# Shaping a minibinder for the flagellar assembly factor FliW

We begin with an 84-residue minibinder that rests its first strand and second helix against a surface of FliW made mostly of loops. The target is a flagellar assembly factor from Chloroflexota. Every structure and outcome here is a model's prediction, and none comes from experiment.

Target sequence: MCPGVDRMEFEMRVTTTLLGAEETLEVSEEQIFAFEPGLGGFESLRRFALVREQDSPVEWLVSLEDPDVSFAVLEPFLFQADYAFELPDREVEALGMHEPGDAMIRCLLTLNEDPEQITANLLAPLVFSRRTHMARQMILSESTFSLRTKVFAAAAVEEPLRATA

Starting design: SKESFEIELEPLPPNENGKKRYRITAILRLTEEQRKMDIEEALEIAKRFVEGFIRVLRKVGFKAEIVGEIADDPDIIKIIFDLQ

This is the structural model for those sequences.
């Protein structure tokens, strides 16, 4: 870090059709993640930018390699307070994580014209490493979480009040 | 540090063309910091949060509009929007 210089932000340009027409978004390196292995059904696409609209519960995972590919994702803890799983040591090592704060958890949304059919895949979360910028999709095969959890039909569990000051 | 966001859905009578309509109540539980804010400032933040969700829904073809807000519980803000 250079003393006396305001924070310098290195921005990368990503082409996407997220908004219907092809356009270029500016993203920082901190938003870019490499999936290894790639997402199910899109295994050849490895690099994505996680793009957050300010104050939105939904983010976009935008492919750096195919402008027509992007996914809506959400943080599952907002919608299901008891959502929890253990990350196997192999995955922790592969993602280069040393502490819980290194992990970001997101779940893929499947959007639908019928709001009762809009779902989140809680069975196969995406785990992002803030430390290494590696990401993986995991399958929680021994859980009872659903790959098609209804976002609107399922009442969210009341979040515990924050107990820490 | 954690925001909570619950969604309740209520079907409405169909419009004149028989298209299904819904009323969505987005229930936002305030953090301790947010409870200290001026109520109108907290409402504006909550509306922006819900508007972000609405923008995603509009991309898939929904018509969506905020139709109301409720802030009669010190811990909770509700933002109500219609979805068609």
């Amino acid at each position: 870090m250079c003393p006396g210089v305001d924070r310098m932000e290195f921005e990368m340009r990503v082409t996407t059709t997220l908004l219907g027409a092809e356009e270029t978004l500016e993203v920082s390196e901190e938003q870019i993640f490499a999936f290894e292995p790639g997402l199910g059904g899109f295994e050849s696409l490895r690099r994505f930018a996680l793009v957050r609209e300010q104050d939105s519960p939904v983010e976009w995972l935008v492919s750096l390699e195919d402008p027509d590919v992007s996914f809506a994702v959400l943080e599952p803890f907002l919608f299901q307070a008891d959502y929890a799983f253990e990350l196997p040591d192999r995955e922790v090592e592969a993602l280069g994580m040393h502490e819980p704060g290194d992990a970001m958890i997101r779940c893929l949304l499947t959007l639908n014209e019928d709001p009762e059919q809009i779902t989140a895949n809680l069975l196969a979360p995406l785990v992002f490493s803030r430390r290494t910028h590696m990401a993986r999709q995991m399958i929680l095969s021994e859980s009872t979480f659903s790959l098609r959890t209804k976002v609107f039909a399922a009442a969210a569990v009341e979040e515990p009040l924050r107990a820490t000051a | 540090s954690k925001e909570s966001f619950e969604i309740e859905l209520e079907p409405l009578p169909p419009n004149e063309n028989g298209k299904k309509r819904y009323r969505i109540t987005a229930i936002l539980r305030l953090t301790e910091e947010q409870r200290k804010m001026d109520i109108e400032e907290a409402l504006e933040i909550a509306k922006r949060f819900v508007e972000g969700f609405i923008r995603v829904l509009r991309k898939v073809g929904f018509k969506a509009e905020i139709v109301g807000e409720i802030a009669d519980d010190p811990d909770i803000i509700k933002i109500i929007f219609d979805l068609q």

Along the binder's first strand, Phe5, Ile7 and Leu9 span a patch that includes FliW's Phe79, Phe152 and Pro115. The second helix covers the target's Pro57, Val58 and Trp60 and forms salt bridges with its Glu53. We compare each trial with the parent, the best design so far.

## Trial 1: R29K and V60Q

On the binder's second helix, Val60 lies against FliW's Leu111, while Arg29, on the second strand, has no steady partner. With both mutated, the modelled interaction gets weaker, and no reliable pose emerges. A polar glutamine may be a poor neighbour for leucine. We keep the parent.

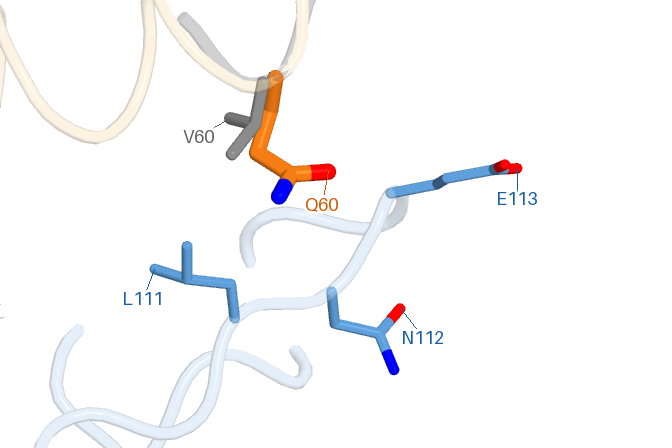
V60Q, with the old side chain gray, the new one orange, and target residues Leu111, Asn112 and Glu113 blue. In every panel, a dashed line is a polar contact in that particular model; a bond that most other predictions lack is treated as absent in the text.

## Trial 2: E33W and L57V

Leu57 reaches from the binder's second helix to FliW's Phe152; Glu33, on the first helix, makes no lasting contact. The pair weakens the modelled interaction, so the parent stays. The binder's placement is uncertain, but valine may be too short to reach the ring, and it suits helices less well than leucine.

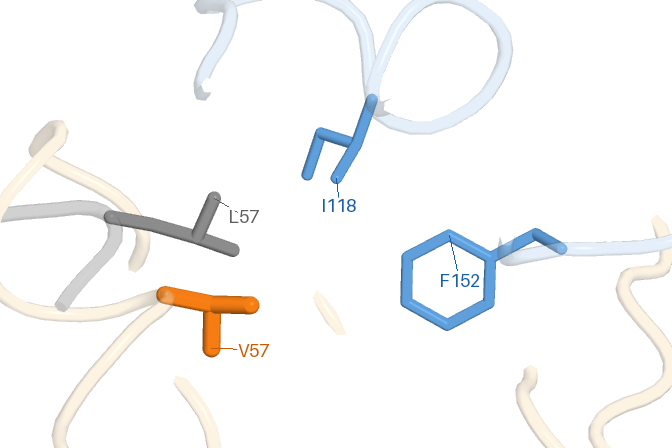
L57V beside the target's Ile118 and Phe152.

## Trial 3: L9E and R35K

The binder's Leu9 sits among FliW's Pro115, Glu116 and Phe152, whereas its first-helix Arg35 has no regular partner. The modelled interaction is weaker, and we drop both mutations. Lacking a dependable pose, we can only infer that a negative charge fits badly between an aromatic ring and another glutamate.

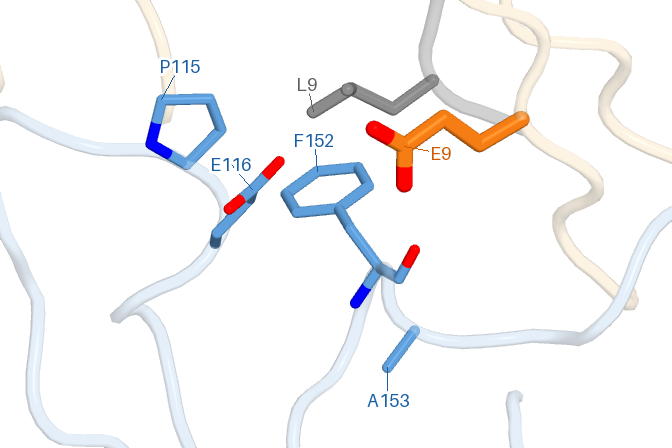
L9E with the target's Pro115, Glu116 and Phe152.

## Trial 4: E33Y and G52Q

Gly52, on the binder's second helix, just grazes FliW's Ser56, and binder Glu33 has no stable contact. Here the modelled interaction weakens, leaving the parent in place. No trustworthy pose is found; perhaps glycine lets the helix approach more closely than glutamine allows.

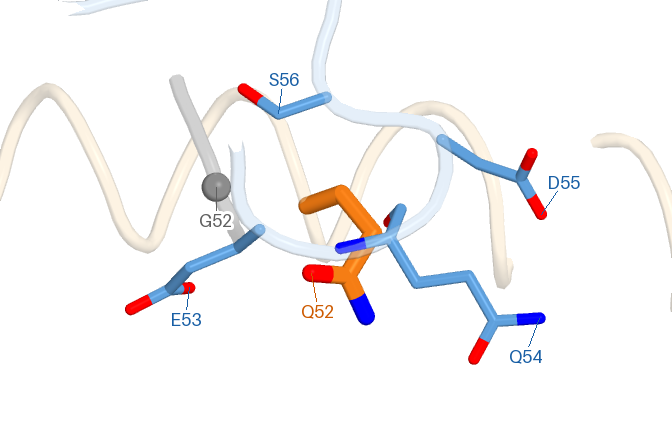
G52Q near the target's Glu53, Asp55 and Ser56.

## Trial 5: I24Y and E32D

From the binder's second strand, Ile24 meets FliW's Phe152, while first-helix Glu32 has no consistent partner. We get a weaker modelled interaction and carry neither mutation forward. The pose is unresolved, though tyrosine plausibly crowds the space around the target's ring.

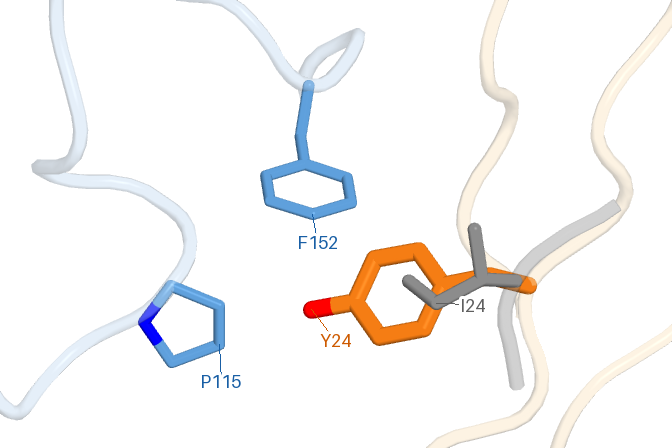
I24Y beside the target's Pro115 and Phe152.

## Trial 6: E6V and Y22R

Tyr22, on the binder's second strand, hydrogen-bonds to FliW's Asp114 and leans on its Pro115 and Glu116. The binder's first-strand Glu6 only brushes the target's Glu158. Changing both makes the modelled interaction weaker, and the parent stands. There is no reliable pose to inspect, but flexible arginine may not replace a ring resting on proline, even with acidic residues nearby.

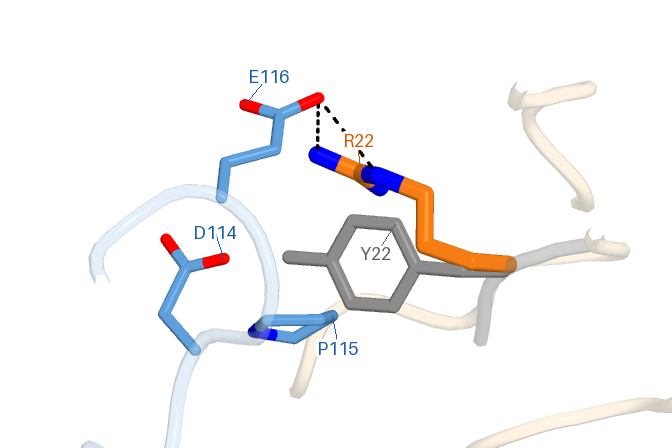
Y22R with the target's Asp114, Pro115 and Glu116.

## Trial 7: I24Y and V56I

The binder's Ile24 touches FliW's Phe152, and its second-helix Val56 touches the target's Val58 and Trp60. The modelled interaction comes out weaker, with no settled pose, so we retain the parent. Suspicion falls on I24Y, shared with trial 5, although neither trial isolates it.

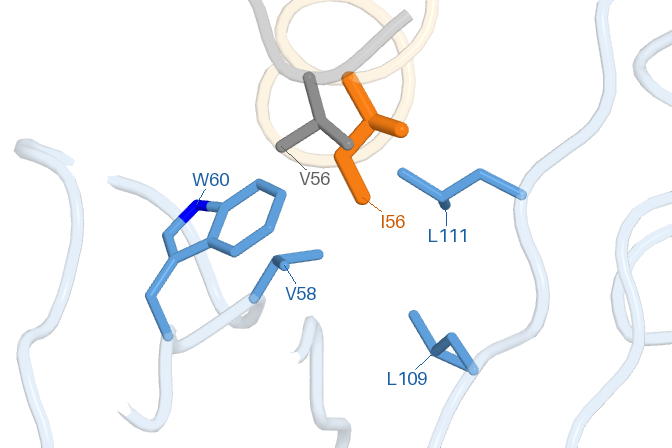
V56I among the target's Val58, Trp60, Leu109 and Leu111.

## Trial 8: F5M and L9W

On the binder's first strand, Phe5 covers FliW's Pro57 and Phe79, and Leu9 meets the target's Pro115, Glu116 and Phe152. These mutations weaken the modelled interaction and are set aside. The binder cannot be placed with confidence. Tryptophan may be too bulky, or methionine too flexible to pack well.

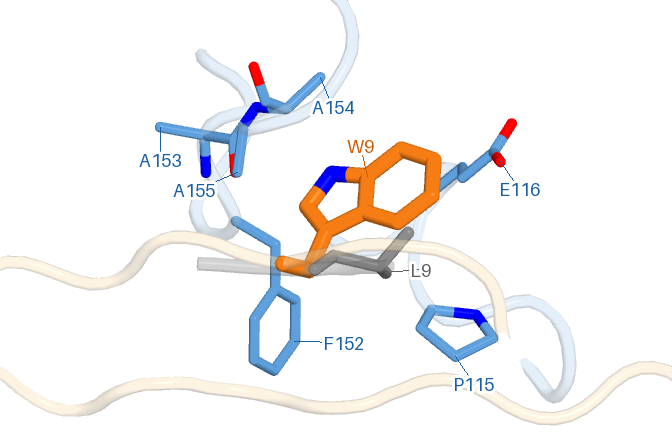
L9W near the target's Pro115, Glu116 and Phe152.

## Trial 9: E8I and F49Y

Glu8, on the binder's first strand, has no steady partner, while second-helix Phe49 rests on FliW's Ser56 and Pro57. The modelled interaction gets stronger, and this variant becomes the parent.

Ile8 now meets the target's Ala155, and Tyr49 adds the target's Asp55 to the old ring's contacts. Binder Glu3 also settles against FliW's Leu78. Isoleucine favors strands, and tyrosine offers a polar tip to a polar loop, so either could be helping.

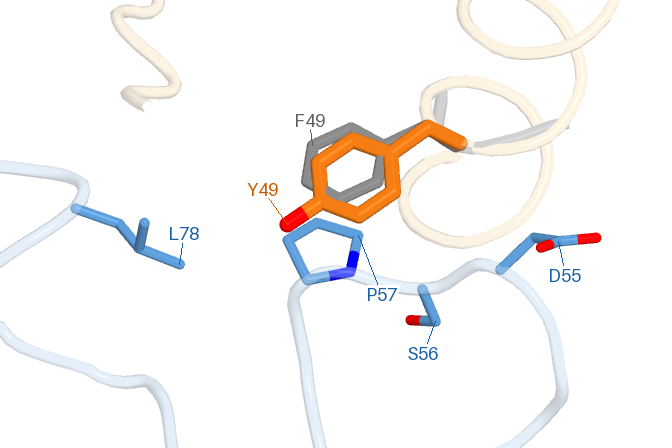
F49Y with the target's Asp55, Ser56, Pro57 and Leu78.

## Trial 10: I24L and V56Y

In this parent, Ile24 contacts FliW's Phe152, and Val56 sits among the target's Val58, Trp60 and Leu111. The result is a weaker modelled interaction, so the trial 9 design stays.

Leu24 keeps the same partner, and Tyr56 extends its contacts to the target's Ala72 and Leu109. However, binder Ile7 loses FliW's Phe79. The large ring may disturb packing elsewhere, a reminder that touching more residues need not mean fitting better.

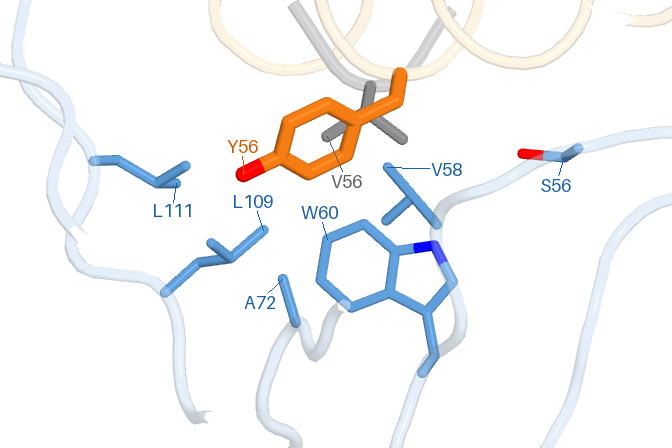
V56Y among the target's Val58, Trp60, Ala72, Leu109 and Leu111.

## Trial 11: I7L and K59R

The binder's Ile7 touches FliW's Phe79 and Phe152 and makes a backbone hydrogen bond with the target's Ala153. Lys59, on the binder's second helix, lies against FliW's Leu19 and Trp60. The modelled interaction becomes much stronger, and we carry both mutations forward.

Leu7 keeps the backbone bond and the target's Phe152 but gives up its Phe79, while Arg59 rests on FliW's Trp60 alone. These contacts do not explain so large a gain. Possibly arginine's flat, charged end suits the tryptophan ring.

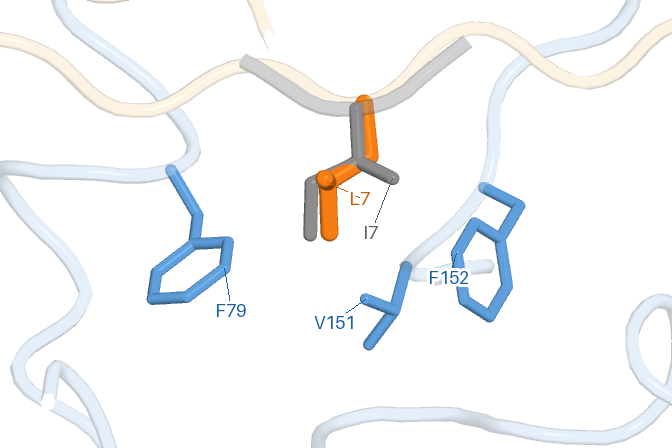
I7L beside the target's Phe79, Val151 and Phe152.

## Trial 12: F5Y and L83F

Binder Phe5 covers FliW's Pro57 and Phe79, with a backbone hydrogen bond to the target's Leu78. On the binder's fourth strand, Leu83 meets FliW's Pro115. The modelled interaction weakens sharply, and the parent is kept.

Tyr5 keeps the backbone bond but trades its old packing for the target's Leu78, which binder Glu3 loses. Phe83 adds FliW's Glu113. A hydroxyl may be unwelcome in the nonpolar patch around position 5, though L83F could share the blame.

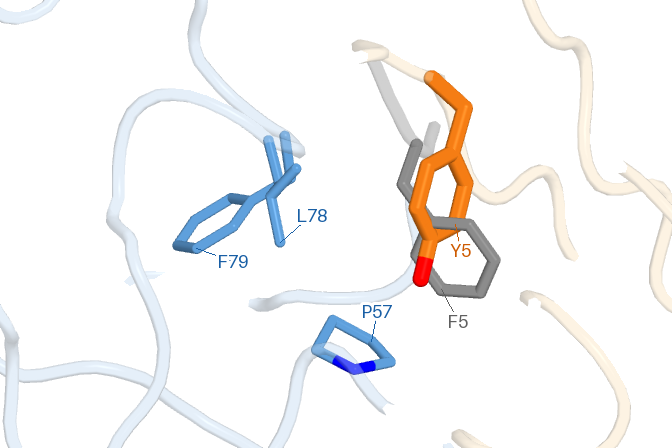
F5Y with the target's Pro57, Leu78 and Phe79.

## Trial 13: Y49M and V56I

On the binder's second helix, Tyr49 spans FliW's Asp55, Ser56 and Pro57, and Val56 meets the target's Val58, Trp60 and Leu111. The modelled interaction is about the same, so the parent remains.

Met49 retains only the target's Asp55, while Ile56 keeps valine's partners. Binder Phe5 and Phe53 pick up FliW's Leu78 and Phe79, respectively, perhaps offsetting the lost ring. The tolerance of Ile56 here also adds to our suspicion of I24Y in trial 7.

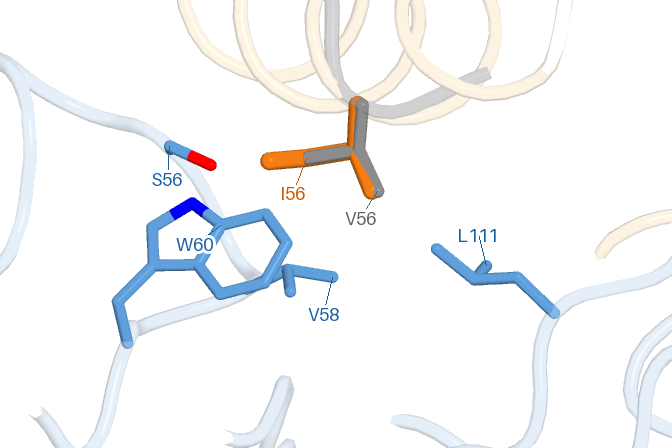
V56I beside the target's Val58, Trp60 and Leu111.

## Trial 14: L9Y and I24Y

The binder's Leu9 and Ile24 both touch FliW's Phe152. Leu9 also meets the target's Pro115 and forms backbone hydrogen bonds with its Ala153 and Ala155. With two tyrosines, the modelled interaction is far weaker, and we discard them.

Both gain contacts, including a hydrogen bond from Tyr9 to FliW's Glu116. But the binder shifts, and its Phe5 loses the target's Pro57 and Phe79. Extra bulk at one end of the strand probably pries the other end away.

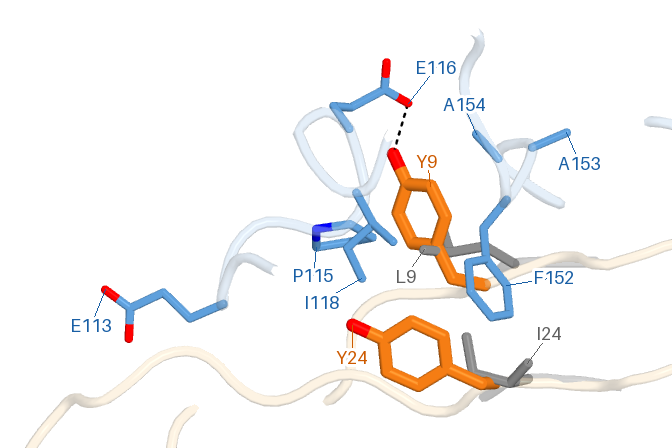
L9Y and I24Y near the target's Pro115, Glu116 and Phe152.

## Trial 15: K2F and I24V

Lys2, in the binder's opening loop, has no lasting contact, and its Ile24 lies against FliW's Phe152. This pair strengthens the modelled interaction and gives us a new parent.

Val24 still reaches the same ring. Phe2 only skims the target's Leu78, which binder Glu3 no longer touches. A smaller residue at position 24 may ease crowding, consistent with the tyrosine variants, but we cannot separate the two mutations.

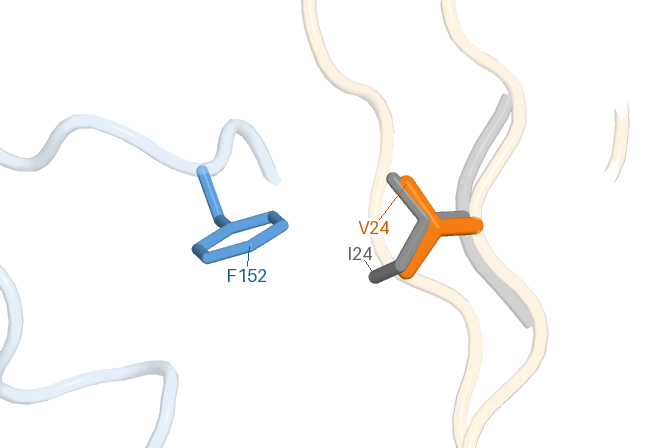
I24V beside the target's Phe152.

## Trial 16: F5L and I8F

Binder Phe5 now contacts FliW's Pro57, Leu78 and Phe79, while Ile8, on the same strand, meets the target's Ala155. The modelled interaction is essentially unchanged, and we stay with the parent. Leu5 preserves the packing and the backbone bond, and Phe8 switches to FliW's Ala153. Both positions seem to accept another hydrophobic shape.

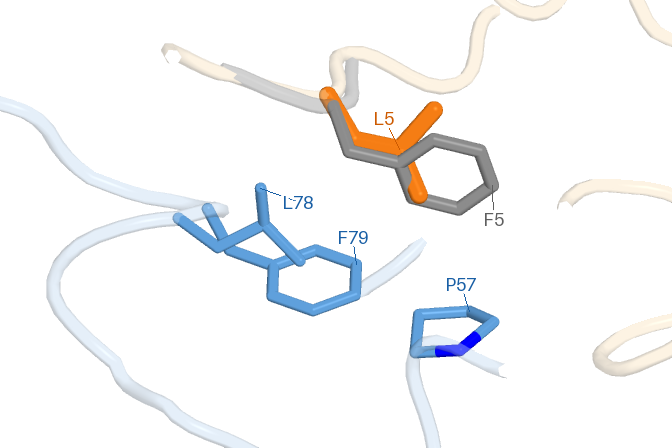
F5L with the target's Pro57, Leu78 and Phe79.

## Trial 17: F5L and F62N

Phe5 starts on that same patch, and Phe62, in a binder loop, rests on FliW's Glu113, Pro115 and Ile118. The modelled interaction holds roughly level, so neither mutation is adopted.

Leu5 again keeps its partners, while Asn62 exchanges packing for a hydrogen bond to the backbone of the target's Glu113. Binder Tyr22 gains a hydrogen bond to FliW's Glu116, and binder Val60 reaches the target's Asn112. These additions may compensate for the missing ring.

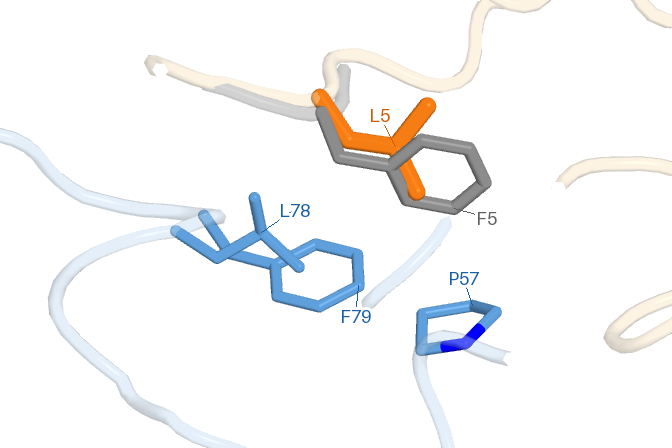
F5L against the target's Pro57, Leu78 and Phe79.

## What FliW wants from a binder

The best design is that of trial 15, carrying K2F, I7L, E8I, I24V, F49Y and K59R. Its modelled interaction is much stronger than the starting design's, and its interface is confidently predicted.

Final sequence: SFESFELILEPLPPNENGKKRYRVTAILRLTEEQRKMDIEEALEIAKRYVEGFIRVLRRVGFKAEIVGEIADDPDIIKIIFDLQ

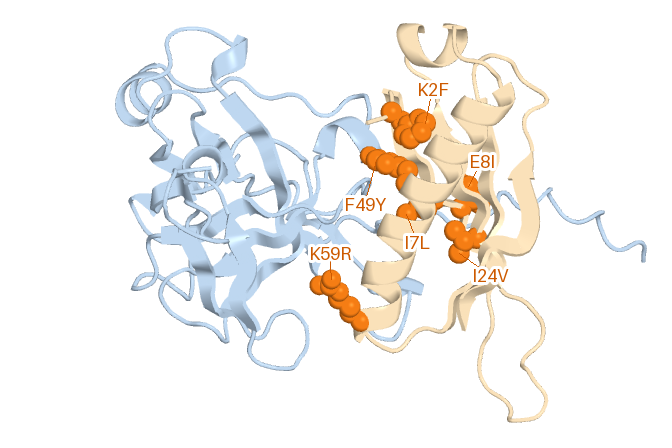
The final complex, with FliW pale blue, the binder pale orange, and side chains that differ from the start as orange spheres.

The predictions favor a first strand that hydrogen-bonds to FliW's backbone at Leu78, Ala153 and Ala155, with phenylalanine or leucine at binder position 5 and a hydrophobic residue at 8. Around the target's Phe152, they favor compact nonpolar side chains, the binder's Leu7, Leu9, Val24 and Leu57, alongside its Phe53.

On the binder's second helix, the favored pattern is tyrosine at 49, glycine at 52, valine or isoleucine at 56, and valine at 60. Arginines line the edge: in the final model, binder Arg48 pairs with FliW's Asp55, and binder Arg55 and Arg59 with FliW's Glu53. Arg59 also covers the target's Leu19 and Trp60. The binder's Tyr22, Phe62 and Leu83 surround FliW's Pro115, although asparagine appears tolerable at 62.

Because the mutations come in pairs, the warnings are inferences. The predictions argue against large rings at binder positions 9, 24 and 56, tyrosine at 5, and charged or polar replacements at 9 and 60. Above all, they favor a snug fit around FliW's Phe152 that leaves the rest of the interface seated.